# Nanobody replacements at an amicyanin interface

The target is amicyanin from Pseudomonadota.

Target sequence: MNITLIRQCARQLAIALAIKGLVGAMPSACAEEPAQQVAAVSAPVVSIDNFAFNKDTLTVPAGTKVTWTNHDDMLHTIVDETKSFKSDPLDSGDSFSHVFDKPGTYKYFCSLHPHMTGTIIVQ

Starting nanobody sequence: EVQLVESGGGVVQPGRSLRLSCAASGFTFSSAWMHWVRQAPGKGLEWIGNIIDKGWAYYNPSLKSLVTISRDDSTNTLYLQMNSLRAEDTAIYYCARAAYSGNWGRGGFDSWGKGTLVTVSS

Backbone model:
Amino acid sequence: MNITLIRQCARQLAIALAIKGLVGAMPSACAEEPAQQVAAVSAPVVSIDNFAFNKDTLTVPAGTKVTWTNHDDMLHTIVDETKSFKSDPLDSGDSFSHVFDKPGTYKYFCSLHPHMTGTIIVQ
Amino acid sequence: EVQLVESGGGVVQPGRSLRLSCAASGFTFSSAWMHWVRQAPGKGLEWIGNIIDKGWAYYNPSLKSLVTISRDDSTNTLYLQMNSLRAEDTAIYYCARAAYSGNWGRGGFDSWGKGTLVTVSS
Repeated sequence: MNITLIRQCARQLAIALAIKGLVGAMPSACAEEPAQQVAAVSAPVVSIDNFAFNKDTLTVPAGTKVTWTNHDDMLHTIVDETKSFKSDPLDSGDSFSHVFDKPGTYKYFCSLHPHMTGTIIVQ
Repeated sequence: EVQLVESGGGVVQPGRSLRLSCAASGFTFSSAWMHWVRQAPGKGLEWIGNIIDKGWAYYNPSLKSLVTISRDDSTNTLYLQMNSLRAEDTAIYYCARAAYSGNWGRGGFDSWGKGTLVTVSS
């Protein structure tokens, strides 16, 4: 007699997504199917806040697009120490992205403020 | 005592060029990251650009074609060359030293000059 209930939940769950689609008739899974189609893990974001990069060192696979977003009310830049990439000044809310194709260690800094540094390790 | 003294301001006609100087004392100038900032009448602070201890300069994109920043570490002097001046370039021009981490003073700078006035007027 609970078949109708199970079908309702499964219907809502299918709308919810995302589990790569796998649902067993599932209890509250209908409601909390979350961001199971969560974004690909290959799109990290580094936040710039309070004159710091929120990830001092970030390790990513080759081919990863890394995005920096400035949350300060002050200009910042992203400059590679070997000059293989460089952003324009980023206003509050601006972003800069770079795709890291070649394995290696990339040390970078803000060219406006000393000691604002970070590292991307590409494997 | 850290001191930053700007000079070279004055009245200049539109289309002309002007070079400002900032004399620095009381700190190791050659290790400092130095900035130019301006404030037009009734406006907020506008960052012009900087030059780091390696001599590399970075600019506000809206001003990049109009300005050049240089430094002479043997005389502890920072320079701002401005070209093709316009009435909207009328402002008080300040040199400033980038704050060393920790205590971020006004706008990320721990030392400021008193400024030099540039008036662009026909």

All structures and effects on binding described here come from computation rather than experiment.

## Design 1: Ile52→Asp, Trp56→Tyr and Trp104→Leu

In the binder's CDR2, Ile52 grazes target Ser111 and Trp56 rests on target Lys83. In CDR3, Trp104 lies against target Phe51 and His113. Predicted binding is far weaker with these replacements, so the start remains the incumbent. No reliable bound arrangement emerges. Lost aromatic surface or the new charge could be responsible.

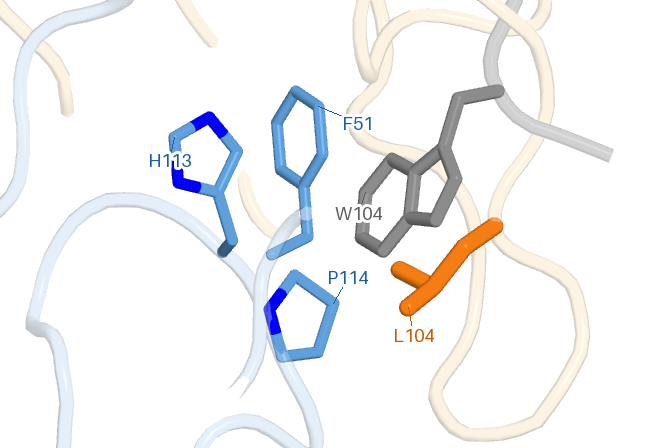
Trp104→Leu is overlaid on the earlier pose, with the old side chain gray, the new one orange, and target Phe51, His113 and Pro114 blue. These views use one predicted model apiece and draw its polar contacts as dashes; the text follows the consensus of the predictions, so the two can differ.

## Design 2: Trp33→Tyr, Trp56→Tyr and Trp104→Leu

The same replacements at 56 and 104 now accompany one in CDR1, where Trp33 covers target Phe109 and the loop from Ser111 to Pro114. The set is predicted to be very harmful, and the binder's placement is uncertain. Shrinking all three tryptophans probably removes too much packing surface.

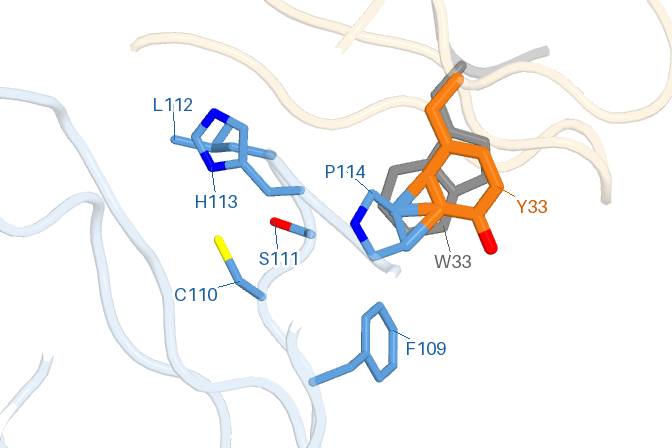
Trp33→Tyr is shown beside target residues Phe109 through Pro114.

## Design 3: Ala99→Val and Ser101→Lys

These CDR3 residues sit at the margin of contact, Ala99 brushing target Pro114 and Ser101 brushing target His115. Predicted binding is weaker, with no dependable pose to inspect. Both replacements add bulk, which this part of the loop may not accommodate.

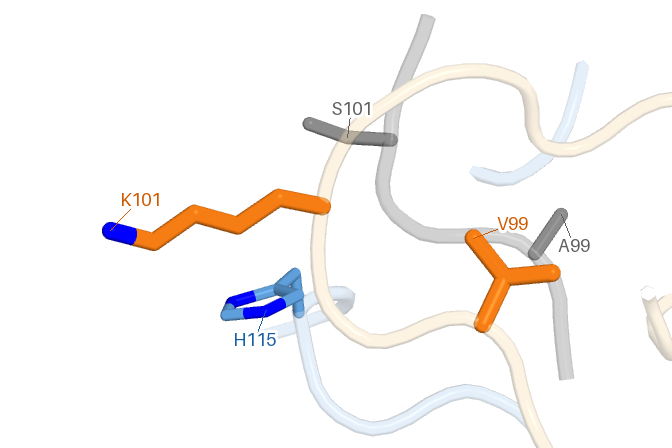
Ala99→Val and Ser101→Lys appear with target His115.

## Design 4: Tyr58→Ala

Tyr58 in CDR2 leans on target Ser111. Cutting it back to a methyl group is predicted to be harmful. The new contacts cannot be assigned, but this lone replacement suggests that the ring supplies useful packing.

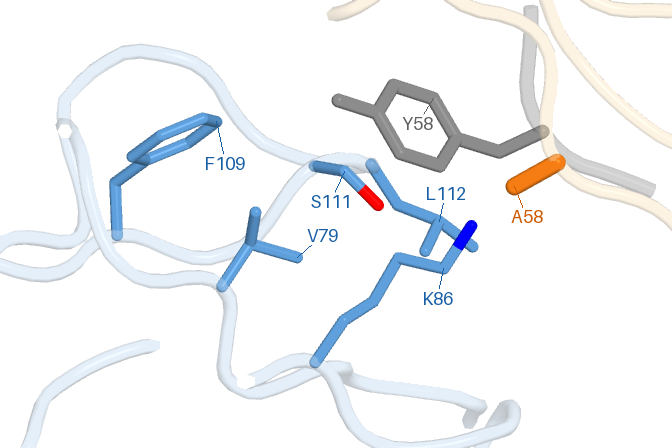
Tyr58→Ala is drawn near target Val79, Lys86 and Ser111.

## Design 5: Asn50→Met and Ala98→Trp

Asn50 in CDR2 hydrogen-bonds to the backbone of target Ser111, while Ala98 in CDR3 touches target Pro114. The pair makes predicted binding much weaker and leaves the pose unresolved. Methionine cannot reproduce the amide's hydrogen bond, and tryptophan may crowd the target loop.

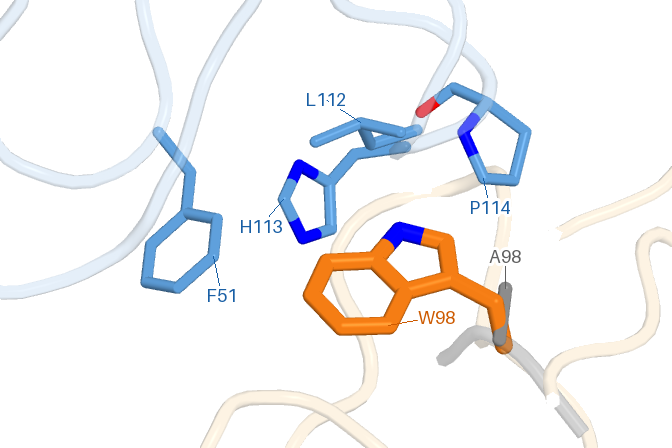
Ala98→Trp is laid onto the earlier pose near target Phe51, Leu112, His113 and Pro114.

## Design 6: Trp33→Tyr and Trp56→Tyr

Binder Trp33 spans target Phe109 and the adjoining loop, and Trp56 meets target Lys83. With tyrosine at both, predicted binding is weaker and the placement doubtful. The loss is milder than in design 2, which differs only by Trp104→Leu, so Trp104 appears to contribute in its own right.

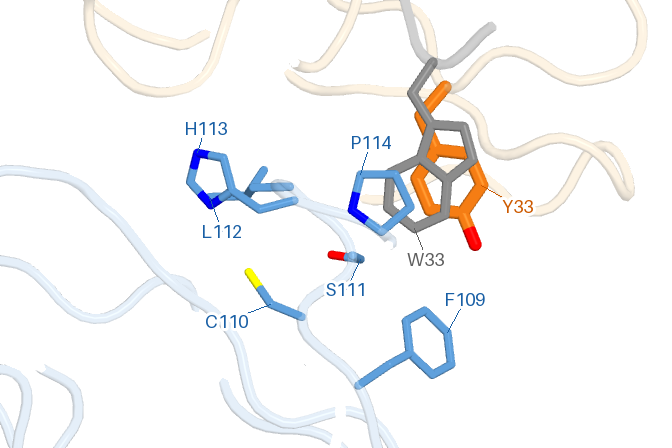
Trp33→Tyr is seen against the target stretch from Phe109 to Pro114.

## Design 7: Trp33→His, Tyr100→Pro and Asn103→Ser

While Trp33 covers the target loop, Tyr100 in CDR3 both touches and hydrogen-bonds to target His115. Nearby Asn103 has no consistent partner. These replacements are predicted to be very harmful, and the start is still the incumbent. No trustworthy complex is available, though histidine's smaller, more polar ring is plausibly a poor substitute at 33.

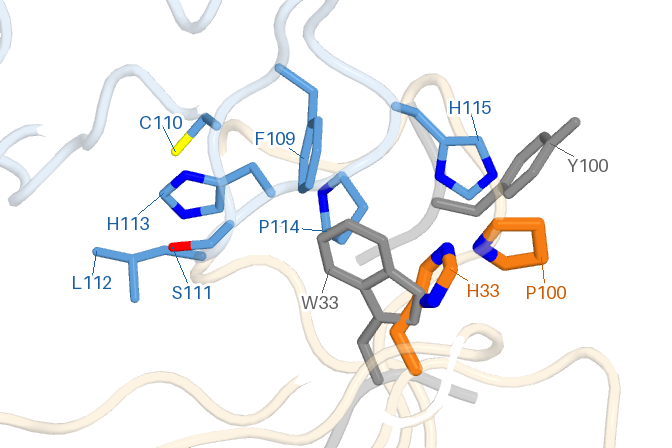
Trp33→His and Tyr100→Pro are shown with target residues Phe109 through His115.

## Design 8: Tyr100→Pro, Arg106→Tyr and Gly107→Asn

Within CDR3, Tyr100 engages target His115, Arg106 makes no lasting contact, and Gly107 skims target Met74. Predicted binding is stronger, and this design becomes the incumbent.

The binder shifts on the target. Pro100 now hydrogen-bonds through its backbone to target His115, and the backbone of Asn107 bonds to target His113. Tyr106 has no steady partner in this pose. Adding proline and removing glycine may restrain the loop in a shape that presents its backbone to the histidines, although no single replacement can be credited.

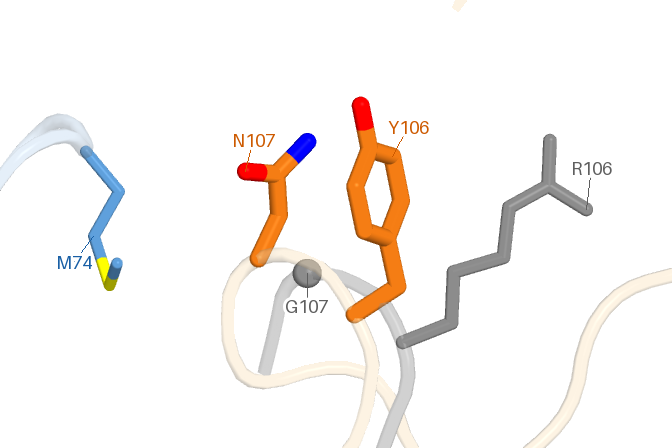
Gly107→Asn and Arg106→Tyr appear with target Met74.

## Design 9: Tyr58→Phe and Asn103→Ser

In the incumbent, Tyr58 contacts target Val79, Lys86 and Ser111, while Asn103 remains unengaged. The replacements are predicted to be helpful, and both are carried forward.

The pose moves again. Phe58 keeps those contacts and adds target Thr77 and Pro89, and Ser103 hydrogen-bonds to the backbone of target Leu112. Binder Ile52 settles against target Phe109 and Ser111, and binder Asp53 forms a salt bridge with target Lys83. In exchange, Trp33 loses target His113, and binder His35 loses its packing and hydrogen bond with target Leu112. Dropping the ring's hydroxyl may allow a closer fit against the target strands, but the serine's bond could matter as much.

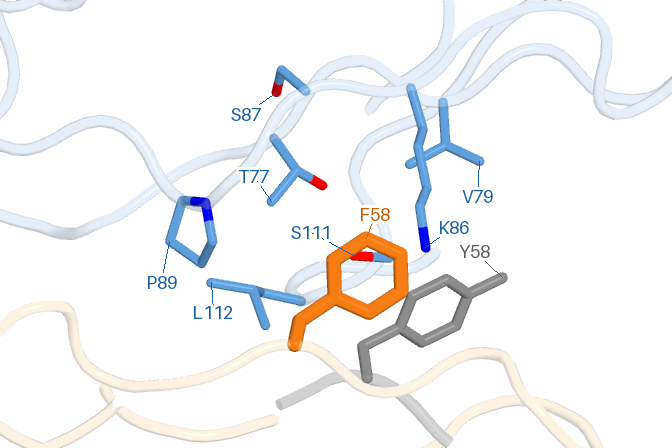
Tyr58→Phe is drawn among target Thr77, Val79, Lys86, Pro89 and Ser111.

## Design 10: Trp33→Leu and Tyr59→Trp

Trp33 now lies across target Phe109, Ser111, Leu112 and Pro114, whereas Tyr59 in CDR2 only just reaches target Pro89. Far weaker predicted binding leaves the incumbent in place, and the new pose is uncertain. Leucine probably cannot match the broad, flat indole, though extra bulk at 59 may also interfere.

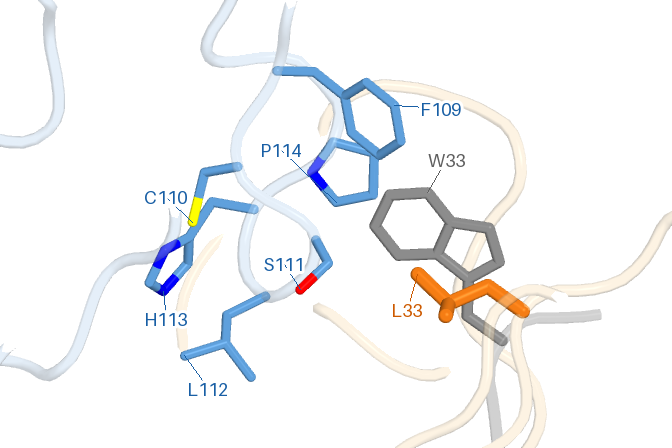
Trp33→Leu is shown beside target residues Phe109 through Pro114.

## Design 11: Ala99→Gly

Ala99 in CDR3 has no persistent target contact in the incumbent. Removing its methyl group makes predicted binding much stronger, giving a new incumbent.

Gly99 only grazes target Pro114, and framework Trp47 gains contact with target Pro89. These small changes do not explain so large an effect. Glycine may relieve crowding or allow a backbone conformation that seats CDR3 better, which would also fit the result with valine in design 3.

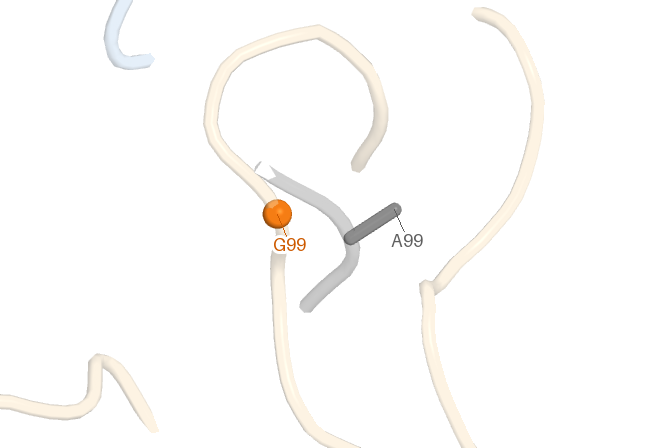
Ala99→Gly is shown with no target residue near enough to draw.

## Design 12: Asn50→Glu and Ile52→Val

Asn50 bonds to the backbone of target Ser111, and Ile52 sits against target Phe109 and Ser111. Replacing both is predicted to be very harmful, and neither replacement is kept. With no well-defined complex, the reason is tentative: glutamate puts a longer, charged group where a neutral amide fits, and valine shortens a hydrophobic contact.

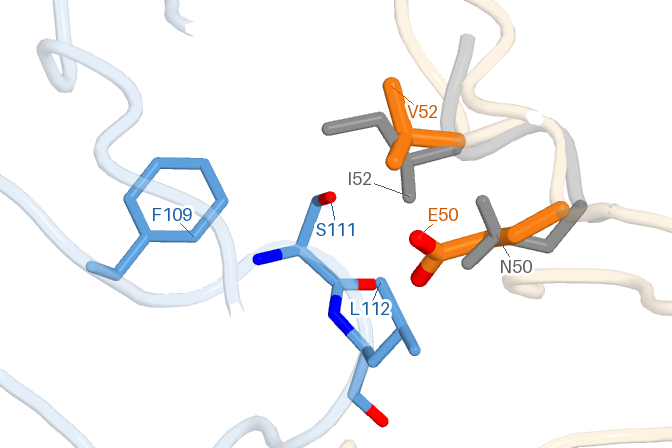
Asn50→Glu and Ile52→Val are overlaid on the earlier pose beside target Phe109, Ser111 and Leu112.

## Design 13: Ser103→Tyr

The hydroxyl of Ser103 in CDR3 bonds to the backbone of target Leu112. Predicted binding is weaker with tyrosine, so serine stays.

Tyr103 touches target Met74 and uses its own backbone to bond with target His113 and the Leu112 backbone. Binder Ala57 also gains a backbone hydrogen bond to target Lys86. However, Tyr106 loses the packing on target Phe51 and His115 that it has in the incumbent. The larger residue seems to rearrange CDR3 at a cost its new contacts do not repay.

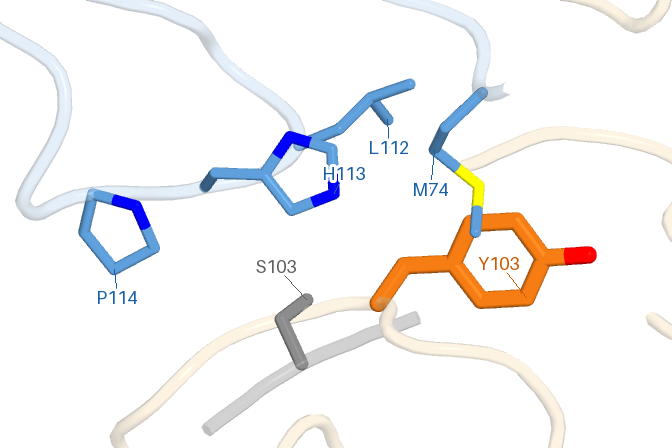
Ser103→Tyr appears with target Met74, Leu112, His113 and Pro114.

## Design 14: Trp104→Leu and Tyr106→Arg

In CDR3, Trp104 now rests on target Met74 and bonds through its backbone to target His113, while Tyr106 covers target Phe51 and His115. The pair is predicted to be very harmful and is not retained.

Leu104 merely brushes target Met74 and Leu112, and Arg106 finds no stable partner. Binder Trp47 also loses target Pro89, and Ser103 loses its bond to target Leu112. The rings probably brace neighbouring contacts as well as making their own.

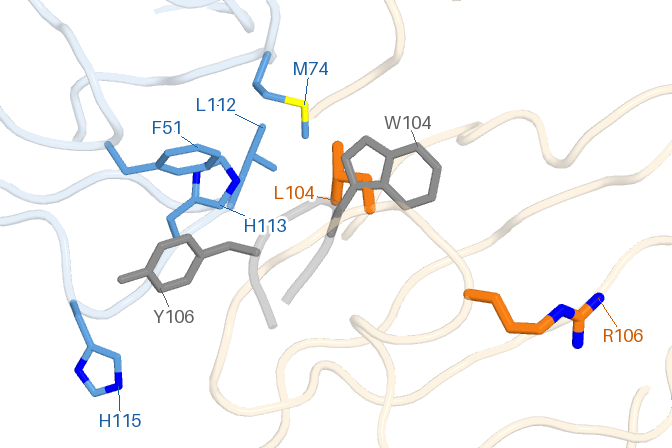
Trp104→Leu and Tyr106→Arg are drawn with target Phe51, Met74, Leu112, His113 and His115.

## Design 15: Trp104→Val

Here Trp104, the partner of target Met74 and His113, is replaced alone. Predicted binding is much weaker, and the incumbent stands. Val104 makes no sustained contact, Ser103 loses its bond to target Leu112, and Tyr106 leaves target Phe51. A short, branched side chain apparently can neither reach the methionine nor support the surrounding loop.

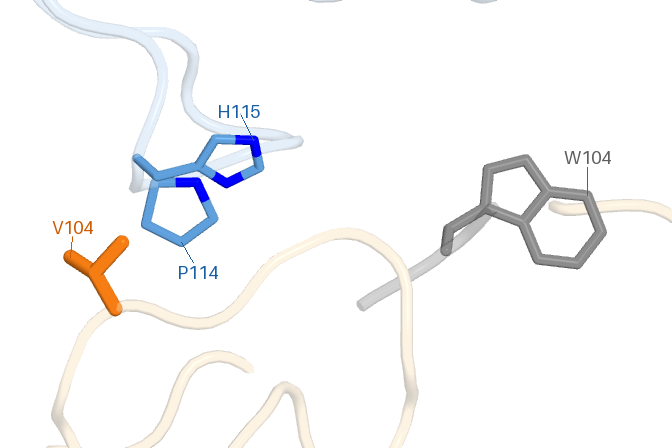
Trp104→Val is shown near target Pro114 and His115, with the old binder laid onto the new pose.

## Design 16: Asn50→Arg, Gly99→Leu and Ser103→Lys

Binder Asn50 and Ser103 bond to the target backbone at Ser111 and Leu112, respectively, and Gly99 lightly touches target Pro114. Enlarging all three gives far weaker predicted binding, and the design is set aside. Its pose is unreliable, but crowding and added positive charge against the target loop are plausible causes.

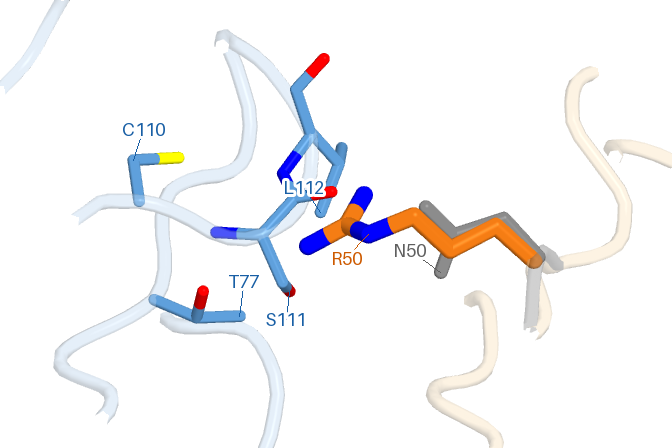
Asn50→Arg is superimposed on the earlier pose near target Thr77, Cys110, Ser111 and Leu112.

## Design 17: Trp33→Phe, Trp56→Tyr and Tyr106→Arg

Trp33 contacts target Phe109, Ser111 and Pro114; Trp56 lies along target Val79, Lys83 and Lys86; and Tyr106 meets target Phe51 and His115. The combination is predicted to be very harmful, leaving the incumbent unchanged.

Phe33 and Tyr56 keep the same partners, but Arg106 only skims target Phe51 and Met74. Binder Phe58 loses target Pro89, framework Pro61 loses target Leu75, and Ser103 loses its hydrogen bond. Losing the ring at 106 is a likely contributor, though smaller rings at 33 and 56 may also cover their partners less fully.

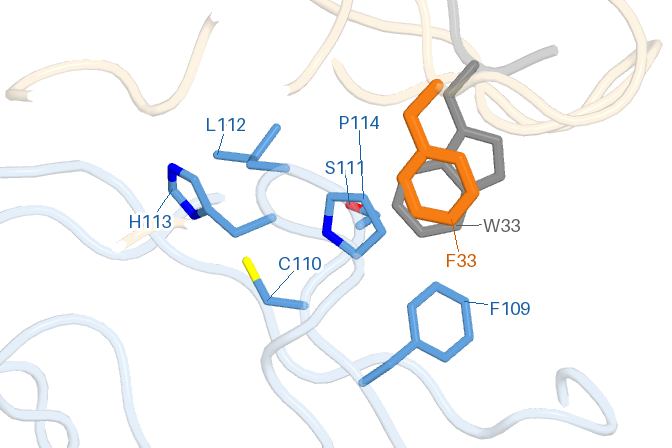
Trp33→Phe is seen alongside target residues Phe109 through Pro114.

## The final design and what amicyanin favors

Design 11 is the best overall, with far stronger predicted binding than the start. It carries Tyr58→Phe, Ala99→Gly, Tyr100→Pro, Asn103→Ser, Arg106→Tyr and Gly107→Asn.

Final nanobody sequence: EVQLVESGGGVVQPGRSLRLSCAASGFTFSSAWMHWVRQAPGKGLEWIGNIIDKGWAFYNPSLKSLVTISRDDSTNTLYLQMNSLRAEDTAIYYCARAGPSGSWGYNGFDSWGKGTLVTVSS

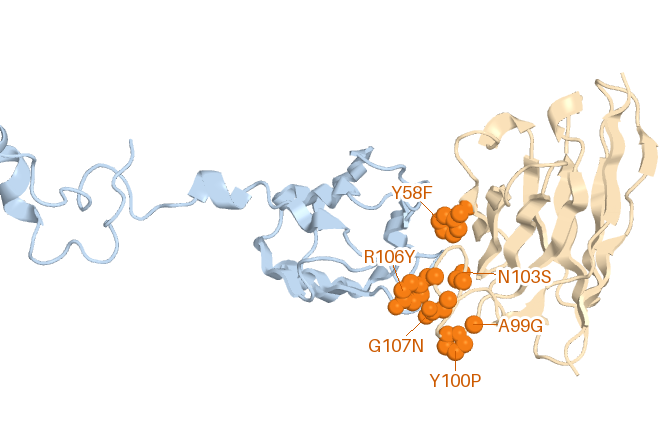
The whole final complex shows the target in pale blue and the binder in pale orange, with side chains that differ from the start as orange spheres.

The predictions favor broad aromatic side chains around the target's Ser111–His115 loop: binder Trp33 on target Phe109, Ser111 and Pro114, Trp104 on target Met74, and Tyr106 on target Phe51 and His115. Binder Trp56 and Phe58 extend this cover over target Val79 and Lys86. Binder Trp47, Ile52 and Pro61 add nonpolar contacts, while Asp53 and framework Lys64 form modelled salt bridges with target Lys83 and Asp88, respectively.

Against the target loop's backbone, the predictions favor compact, neutral hydrogen-bonding residues, namely binder Asn50 and Ser103. CDR3 does best with glycine at 99, alongside Pro100 and Asn107, whose separate contributions are unknown.

The clearest things to avoid, judging by single replacements, are removing the ring at binder position 58 or 104 and placing a bulky ring at 103. Combined replacements also argue, less directly, against shrinking Trp33, enlarging positions 98 and 99, putting long or charged residues at 50, and returning arginine to 106.